User: The target is the bacterial primosomal protein N' (replication factor Y), a superfamily II helicase.

Target sequence: MPLCPHDKQLLDESASGFDCPACGRHFGSQPLCPECGEALKVLKACGAVDYFCKTHGMVSRSRAIVS

Starting antibody Fv, with heavy (HC) and light (LC) chains each numbered sequentially: VH: QVQLPESGPRLVKPSETLSLTCSVSGEFNPDEIYRWTWIRQHPGKGLEWIGNILDPEMIHYSPSLKTRLTISIDTSKNQFYLRLNSATAADTAVYYCARARYYDEDEEDEDNPELVWGQGTTVTVSS VL: DIVMTQSPLSLPVTPGEPASISCRSSQSLVTISGNLVLDWYLQKPGQSPQLLIYLASNRFSGVPDRFSGSGSGTYFTLKISRVEAEDVGVYYCMQSVDDSSTFGQGTKVEIK

Co-folded model of the target and the binder:
């Protein structure tokens, strides 16, 4: 589960993304690069979904952030 | 047709390094991003994920093995490697390599997913 | 680690009848991008594992229509609408939502 970028708490799933139970913020499903904040490309494979920043390359699943 | 033969010593002595190579037959495509995975299966048991490496080089290890484990790739040779230091009898298993190709969700070209498994190689760790 | 629990562990089947295998995860398998990273594999006797279903519900190339996958969050199901003799083997679910992956224990499907 992704973390809230503001308070680092685990987010809850919602119908259209994620909600922070601590601060009440809502986040969409658009992953962002932790280095520059740009939208990550979502790459799919058999057995995997991973993220790619056009500037910074592959981003680990644990480091990708919510929008 | 892409194949992934695994190779390396079939018998390893305790405390030595277990080393395996996965060779890729077929063309290298530098425009593609691949996920390379090692998986093992102990005798009479289920499948265990060991680790993977992505293109570009991003490496993940099974937490239970990571202190002994090195995974690497040499793209110029189309070879994918496993090294497991300080082998014990508990490392006796069939070892498989696998390769998956990534596709971009946004490009609408998901009709050609690719996953290739090697045939597996048995490694025995014994005196 | 995310624990994957399969049920049943042994499944005797009669050809022509439906079969169902479940897989429960200790944590949600939803990615930050909204995808479900749960796969199903079949290992036939003496063979390498082969992929059946990827990303919860997508049938891999060459897999017959009688196989289907579904689920959400922490509970996933593989269904075989009419079992054939060639479907015997051990079925595994696998998650790859985090940086590491975890297999279920396996479900052995046999003709009774």
């Amino acid at each position: 589960m992704p973390l809230c970028p503001h308070d680092k708490q685990l987010l809850d799933e919602s119908a259209s993304g994620f909600d922070c139970p601590a601060c009440g913020r809502h986040f969409g499903s658009q992953p962002l690069c932790p280095e520059c904040g740009e939208a990550l490309k979502v790459l799919k494979a058999c057995g995997a979904v991973d993220y790619f920043c056009k500037t910074h390359g592959m981003v680990s699943r644990s480091r990708a952030i919510v929008s | 047709q892409v194949q992934l033969p695994e190779s390396g010593p079939r018998l390893v002595k305790p405390s030595e390094t277990l080393s395996l190579t996965c060779s890729v037959s077929g063309e290298f495509n530098p425009d593609e991003i691949y996920r390379w995975t090692w998986i093992r299966q102990h005798p009479g048991k289920g499948l265990e994920w060991i680790g993977n490496i992505l293109d570009p080089e991003m490496i993940h290890y099974s937490p239970s093995l990571k202190t002994r484990l090195t995974i690497s790739i040499d793209t110029s040779k189309n070879q994918f490697y496993l090294r497991l230091n300080s082998a014990t009898a508990a490392d006796t298993a069939v070892y498989y390599c696998a390769r998956a190709r990534y596709y971009d969700e946004d490009e609408e070209d998901e009709d050609n997913p690719e996953l290739v498994w090697g045939q597996g190689t048995t490694v025995t760790v014994s005196s | 680690d995310i624990v994957m629990t399969q049920s049943p562990l042994s499944l005797p089947v009669t050809p022509g009848e439906p079969a169902s295998i479940s897989c429960r995860s200790s944590q949600s398998l939803v990615t930050i991008s909204g995808n479900l990273v749960l796969d199903w594999y079949l290992q036939k006797p003496g063979q390498s594992p082969q992929l059946l279903i990827y990303l919860a519900s997508n049938r891999f190339s060459g897999v017959p229509d009688r196989f289907s996958g579904s689920g959400s969050g922490t509970y996933f199901t593989l269904k075989i609408s009419r079992v054939e003799a060639e479907d015997v083997g051990v079925y595994y679910c696998m998650q790859s939502v985090d940086d590491s992956s975890t297999f279920g224990q396996g479900t052995k499907v046999e003709i009774k």

All structures and binding outcomes here are computed predictions, not measurements.

LC V30 rests against target E13 and F18. Assess whether LC V30I damages binding.

Advisor: It doesn't; predicted binding is stable. The larger isoleucine keeps target E13 but loses F18. The start remains the running best.

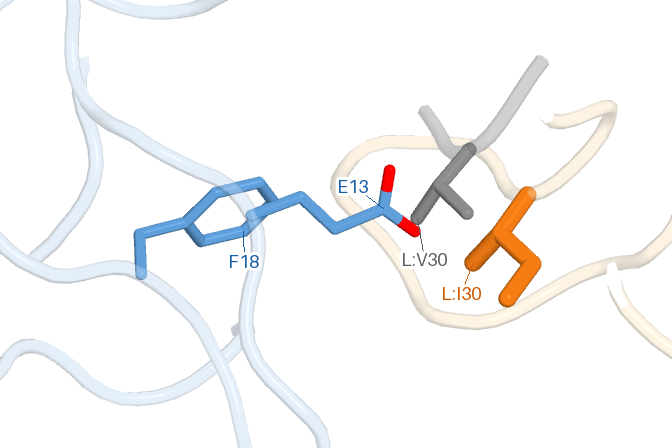
LC V30I near target E13 and F18, with the old side chain gray, the new one orange and target residues blue. Throughout, dashed lines are the polar contacts of just the one model drawn; the text counts only contacts that most of the models share.

User: HC P113 touches target C46, and LC N35 touches target V49. Does HC P113V + LC N35D improve on the running best?

Advisor: No, predicted binding is on a par. Both contacts persist, and the aspartate forms a salt bridge with target K44, perhaps offset by HC E105 letting go of target V42. Neither swap is kept.

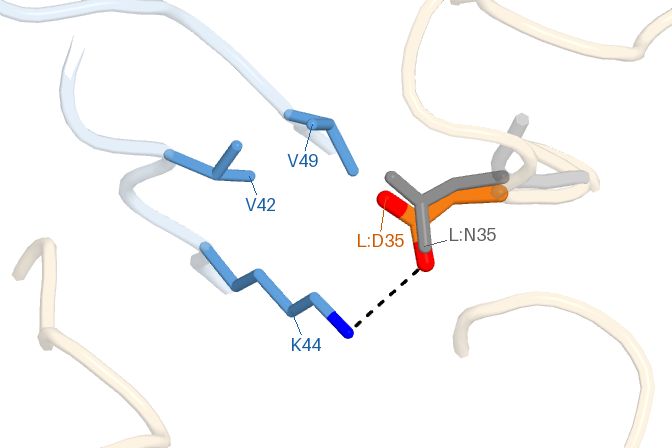
LC N35D with target V42, K44 and V49.

User: HC L115 also lies against target C46. What does HC L115D do to binding?

Advisor: Nothing notable; modelled binding holds steady, and the swap is dropped. Aspartate still meets target C46, suggesting this contact needn't be hydrophobic.

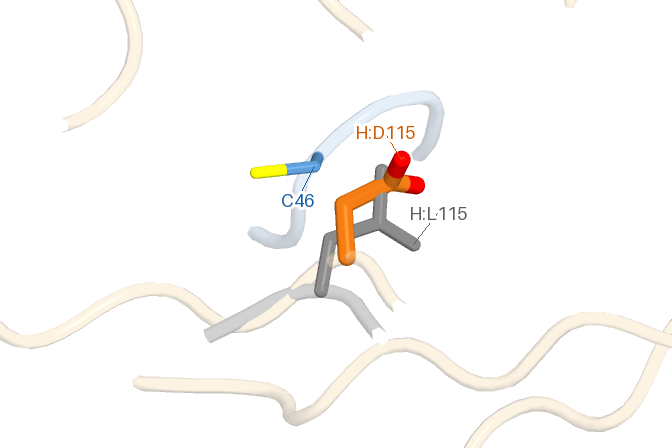
HC L115D beside target C46.

User: HC Y102 contacts target L43, K44, A45 and A48 and hydrogen-bonds to D50. LC D99 hydrogen-bonds to target S62 and the R61 backbone. Would HC Y102D + LC D99A make a poorer binder?

Advisor: Yes, a poorer one is predicted, so both are discarded. No reliable pose emerges to show new contacts. Aspartate may forfeit the ring's packing and repel target D50, while alanine has no side-chain hydrogen bonding, but their effects can't be separated.

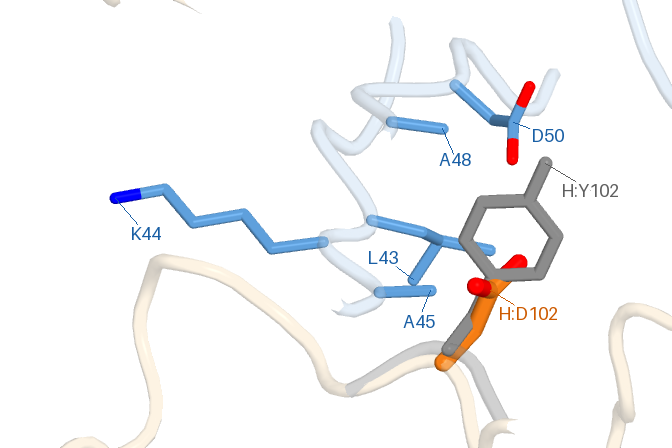
HC Y102D with target L43, K44, A45, A48 and D50.

User: Returning to the proline on target C46, does HC P113A leave the target bound more firmly?

Advisor: No, just as firmly in the prediction. Alanine only grazes target C46, so the proline's packing seems dispensable. The running best is unchanged.

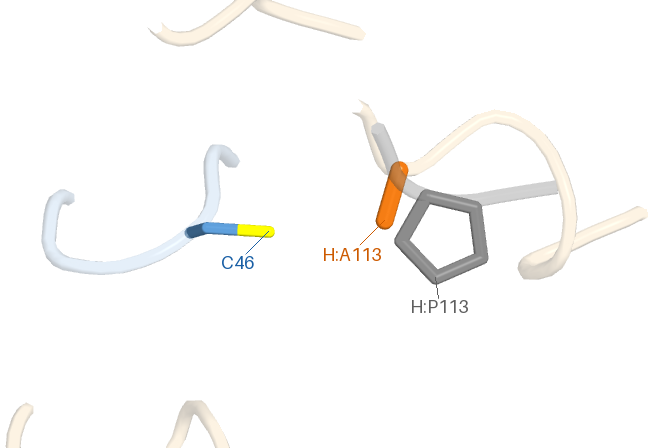
HC P113A beside target C46.

User: LC S33 sits against target P31 and V42 and hydrogen-bonds to Y51. Assess whether HC Y102D + LC S33Y, which also replaces the tyrosine by target D50, damages binding.

Advisor: It does; predicted binding suffers greatly, and the design is set aside. Its placement is too uncertain to read contacts. A bulky ring may crowd the serine's site, compounding the loss of HC Y102, though neither swap is tested alone.

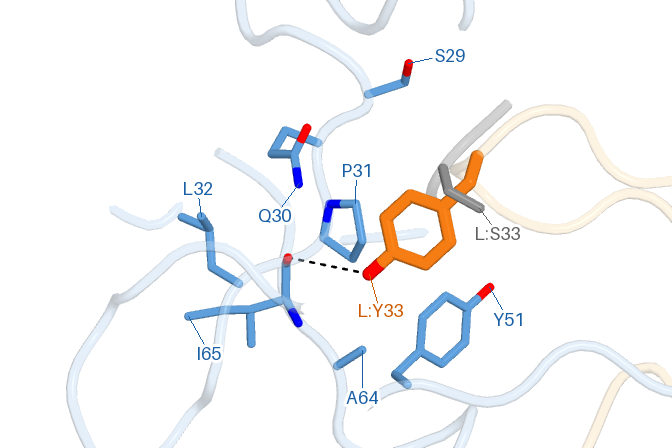
LC S33Y amid target residues including P31, Y51, A64 and I65.

User: LC A56 has no consistent target contact. Does LC A56V improve on the running best?

Advisor: Yes, predicted binding improves, making this the new running best. Valine has no consistent contact either. Elsewhere, the LC S33 backbone gains a hydrogen bond to target Y51, and HC L54 shifts from target D50 to M58. The branched side chain may settle nearby loops, but no direct contact explains the gain.

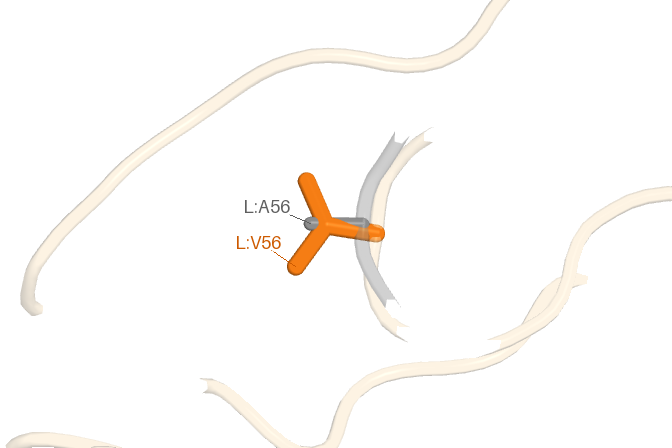
LC A56V, with no target residue near enough to draw.

User: LC S33 bonds to target Y51, and LC S96 to target G47 and R61. What does LC S33G + LC S96A do?

Advisor: Nothing notable; computed binding holds steady, and both serines stay. Glycine only skims the target, while alanine keeps just the bond from its backbone to target R61. LC T31 and I32 lose target Y51, but a new hydrogen bond from LC N35 to target K44 may compensate.

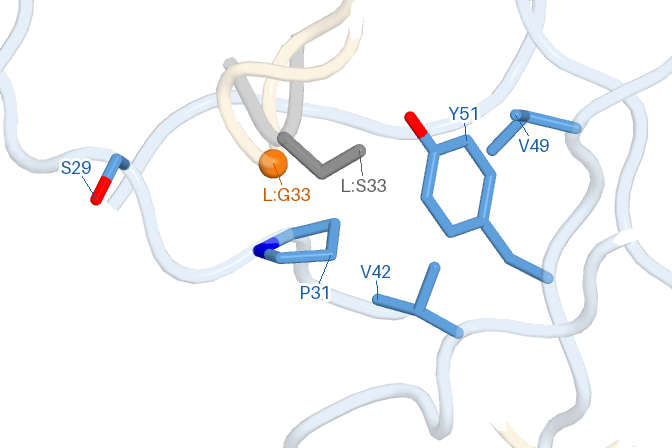
LC S33G with target S29, P31, V42, V49 and Y51.

User: HC M58 lies along target D50, M58, V59 and S60, while LC S101 has no lasting contact. Suppose HC M58L + LC S101D is present. Is the binder poorer?

Advisor: No, it is predicted to be better, and becomes the running best. Leucine keeps those contacts except target D50, the aspartate forms a salt bridge with target R61, and LC V30 gains a backbone hydrogen bond with target M1. The negative charge plausibly helps because target R61 lies near the likewise positive HC R35, but neither swap can take sole credit.

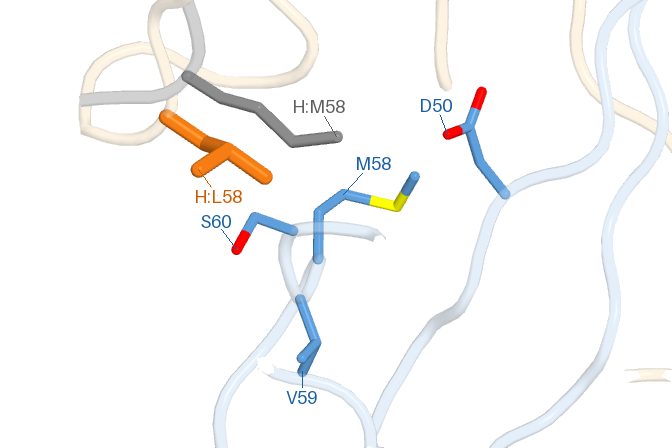
HC M58L with target D50, M58, V59 and S60.

User: HC I33 meets target F52, and LC F60 meets target C46. Does HC I33W + LC F60I hold the target more firmly?

Advisor: No, just as firmly, as modelled. Tryptophan reaches target M58 as well as F52, while isoleucine loses target C46. These effects may cancel; neither swap carries forward.

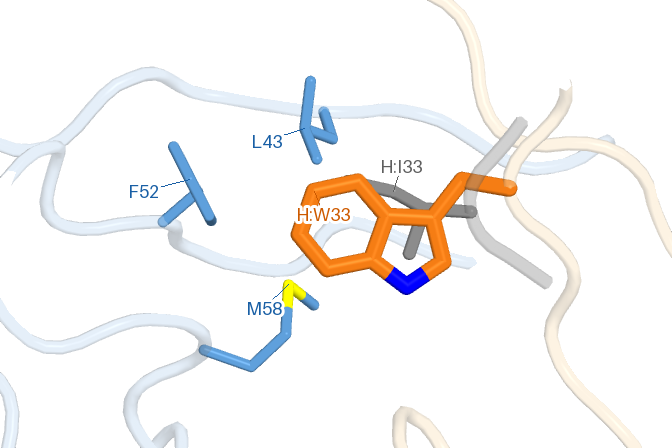
HC I33W with target L43, F52 and M58.

User: HC E114 brushes target C46, and the LC D98 backbone bonds to target R61. Assess whether HC E114D + LC D98N damages binding.

Advisor: It doesn't; predicted binding is stable. Both contacts survive, probably because one is marginal and the other needs no side-chain charge. The running best stands.

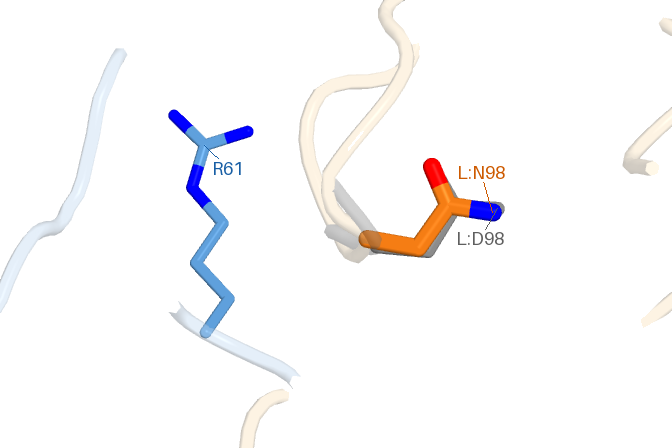
LC D98N beside target R61.

User: LC V30 now touches target M1, E13 and F18. Does LC V30I improve on this running best?

Advisor: No, expected binding is on a par, so valine stays. Isoleucine keeps those neighbours but loses the backbone bond with target M1; extra bulk again seems to add nothing.

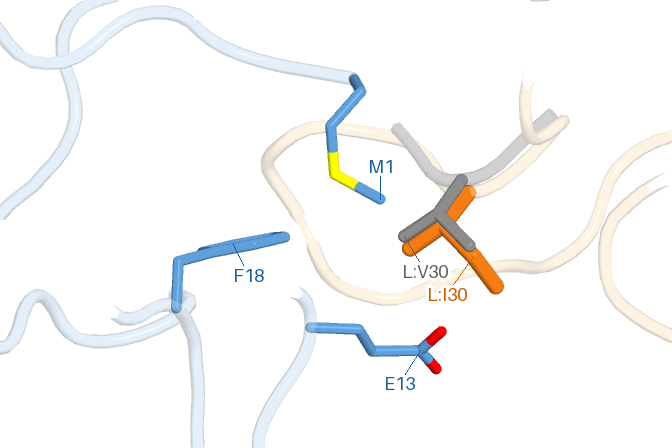
LC V30I with target M1, E13 and F18.

User: What does HC L115V, shortening the leucine against target C46, do to binding?

Advisor: Predicted binding holds steady, and leucine remains. Valine reaches target C46 as aspartate does, so the position appears permissive.

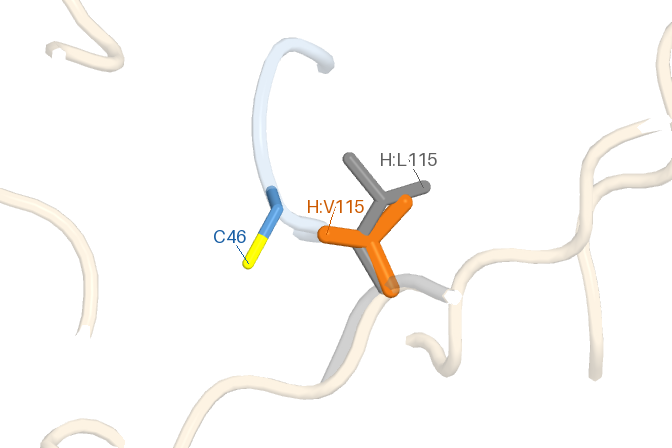
HC L115V beside target C46.

User: The framework residue LC Y54 also borders target C46. Would LC Y54V make a poorer binder?

Advisor: No, it is predicted to be about as good, and isn't adopted. Valine touches target C46 and G47, suggesting the ring is unnecessary.

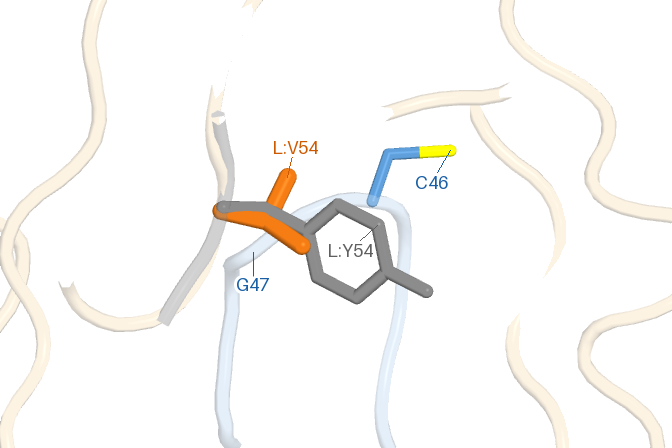
LC Y54V with target C46 and G47.

User: HC D104 leans on target K41. Does HC D104Q leave the target bound more firmly?

Advisor: No, just as firmly by prediction. Glutamine contacts target L43 instead, so the charge probably matters little. The swap isn't retained.

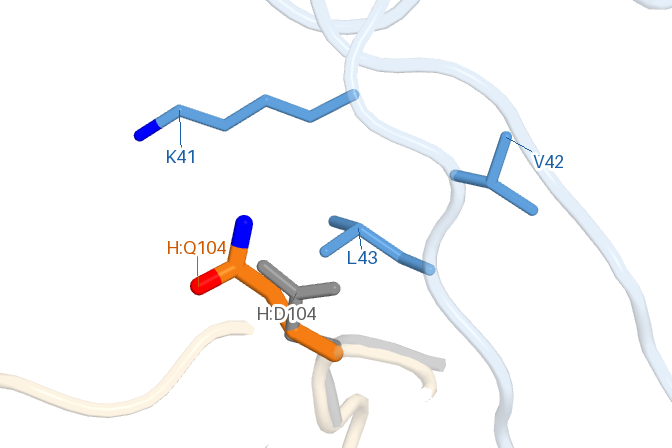
HC D104Q with target K41, V42 and L43.

User: Assess whether LC F60W, enlarging the ring against target C46, damages binding.

Advisor: It doesn't; computed binding is stable, and phenylalanine stays. Tryptophan keeps target C46 and finds no new partner, which may explain the tie.

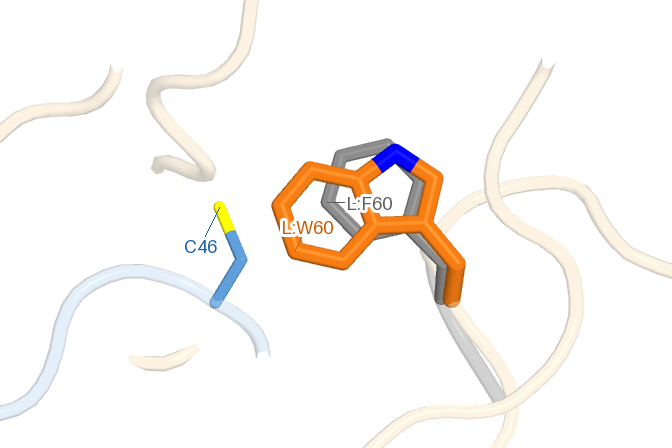
LC F60W beside target C46.

User: Which design is best overall, and what does this target want?

Advisor: The best carries HC M58L + LC A56V + LC S101D. It is predicted to bind far better than the start, with moderate confidence in the interface.

Final sequence: VH: QVQLPESGPRLVKPSETLSLTCSVSGEFNPDEIYRWTWIRQHPGKGLEWIGNILDPELIHYSPSLKTRLTISIDTSKNQFYLRLNSATAADTAVYYCARARYYDEDEEDEDNPELVWGQGTTVTVSS VL: DIVMTQSPLSLPVTPGEPASISCRSSQSLVTISGNLVLDWYLQKPGQSPQLLIYLVSNRFSGVPDRFSGSGSGTYFTLKISRVEAEDVGVYYCMQSVDDSDTFGQGTKVEIK

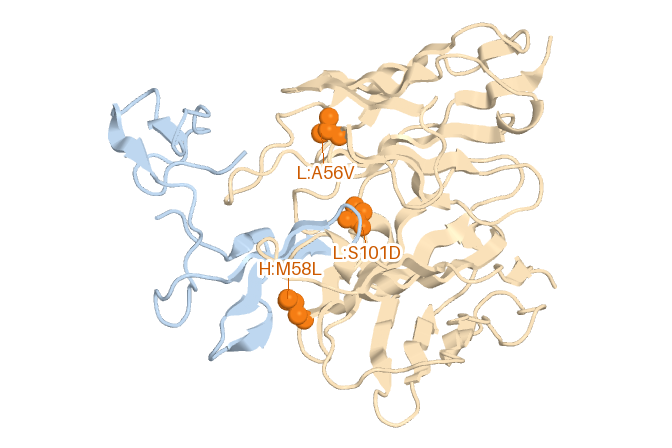
The final complex, with the target pale blue, the binder pale orange and side chains differing from the start as orange spheres.

The predictions favor keeping tyrosine at HC 102, packed along target L43 to A45 and hydrogen-bonded to D50, with the HC Y103 and E105 backbones pairing with target K44 and V42. Hydrophobic LC I32 nestles among target P2, P31, Y51 and A64 to V66, and a small residue suits LC 33.

They also favor aspartates at LC 99 and 101 around target R61 and S62, leucine at HC 58 along target M58 to S60, and valine at LC 56, though only the valine's benefit is isolated. Positions around target C46 tolerate varied side chains without predicted gain. Avoid aspartate at HC 102, at least alongside alanine at LC 99 or a bulky tyrosine at LC 33.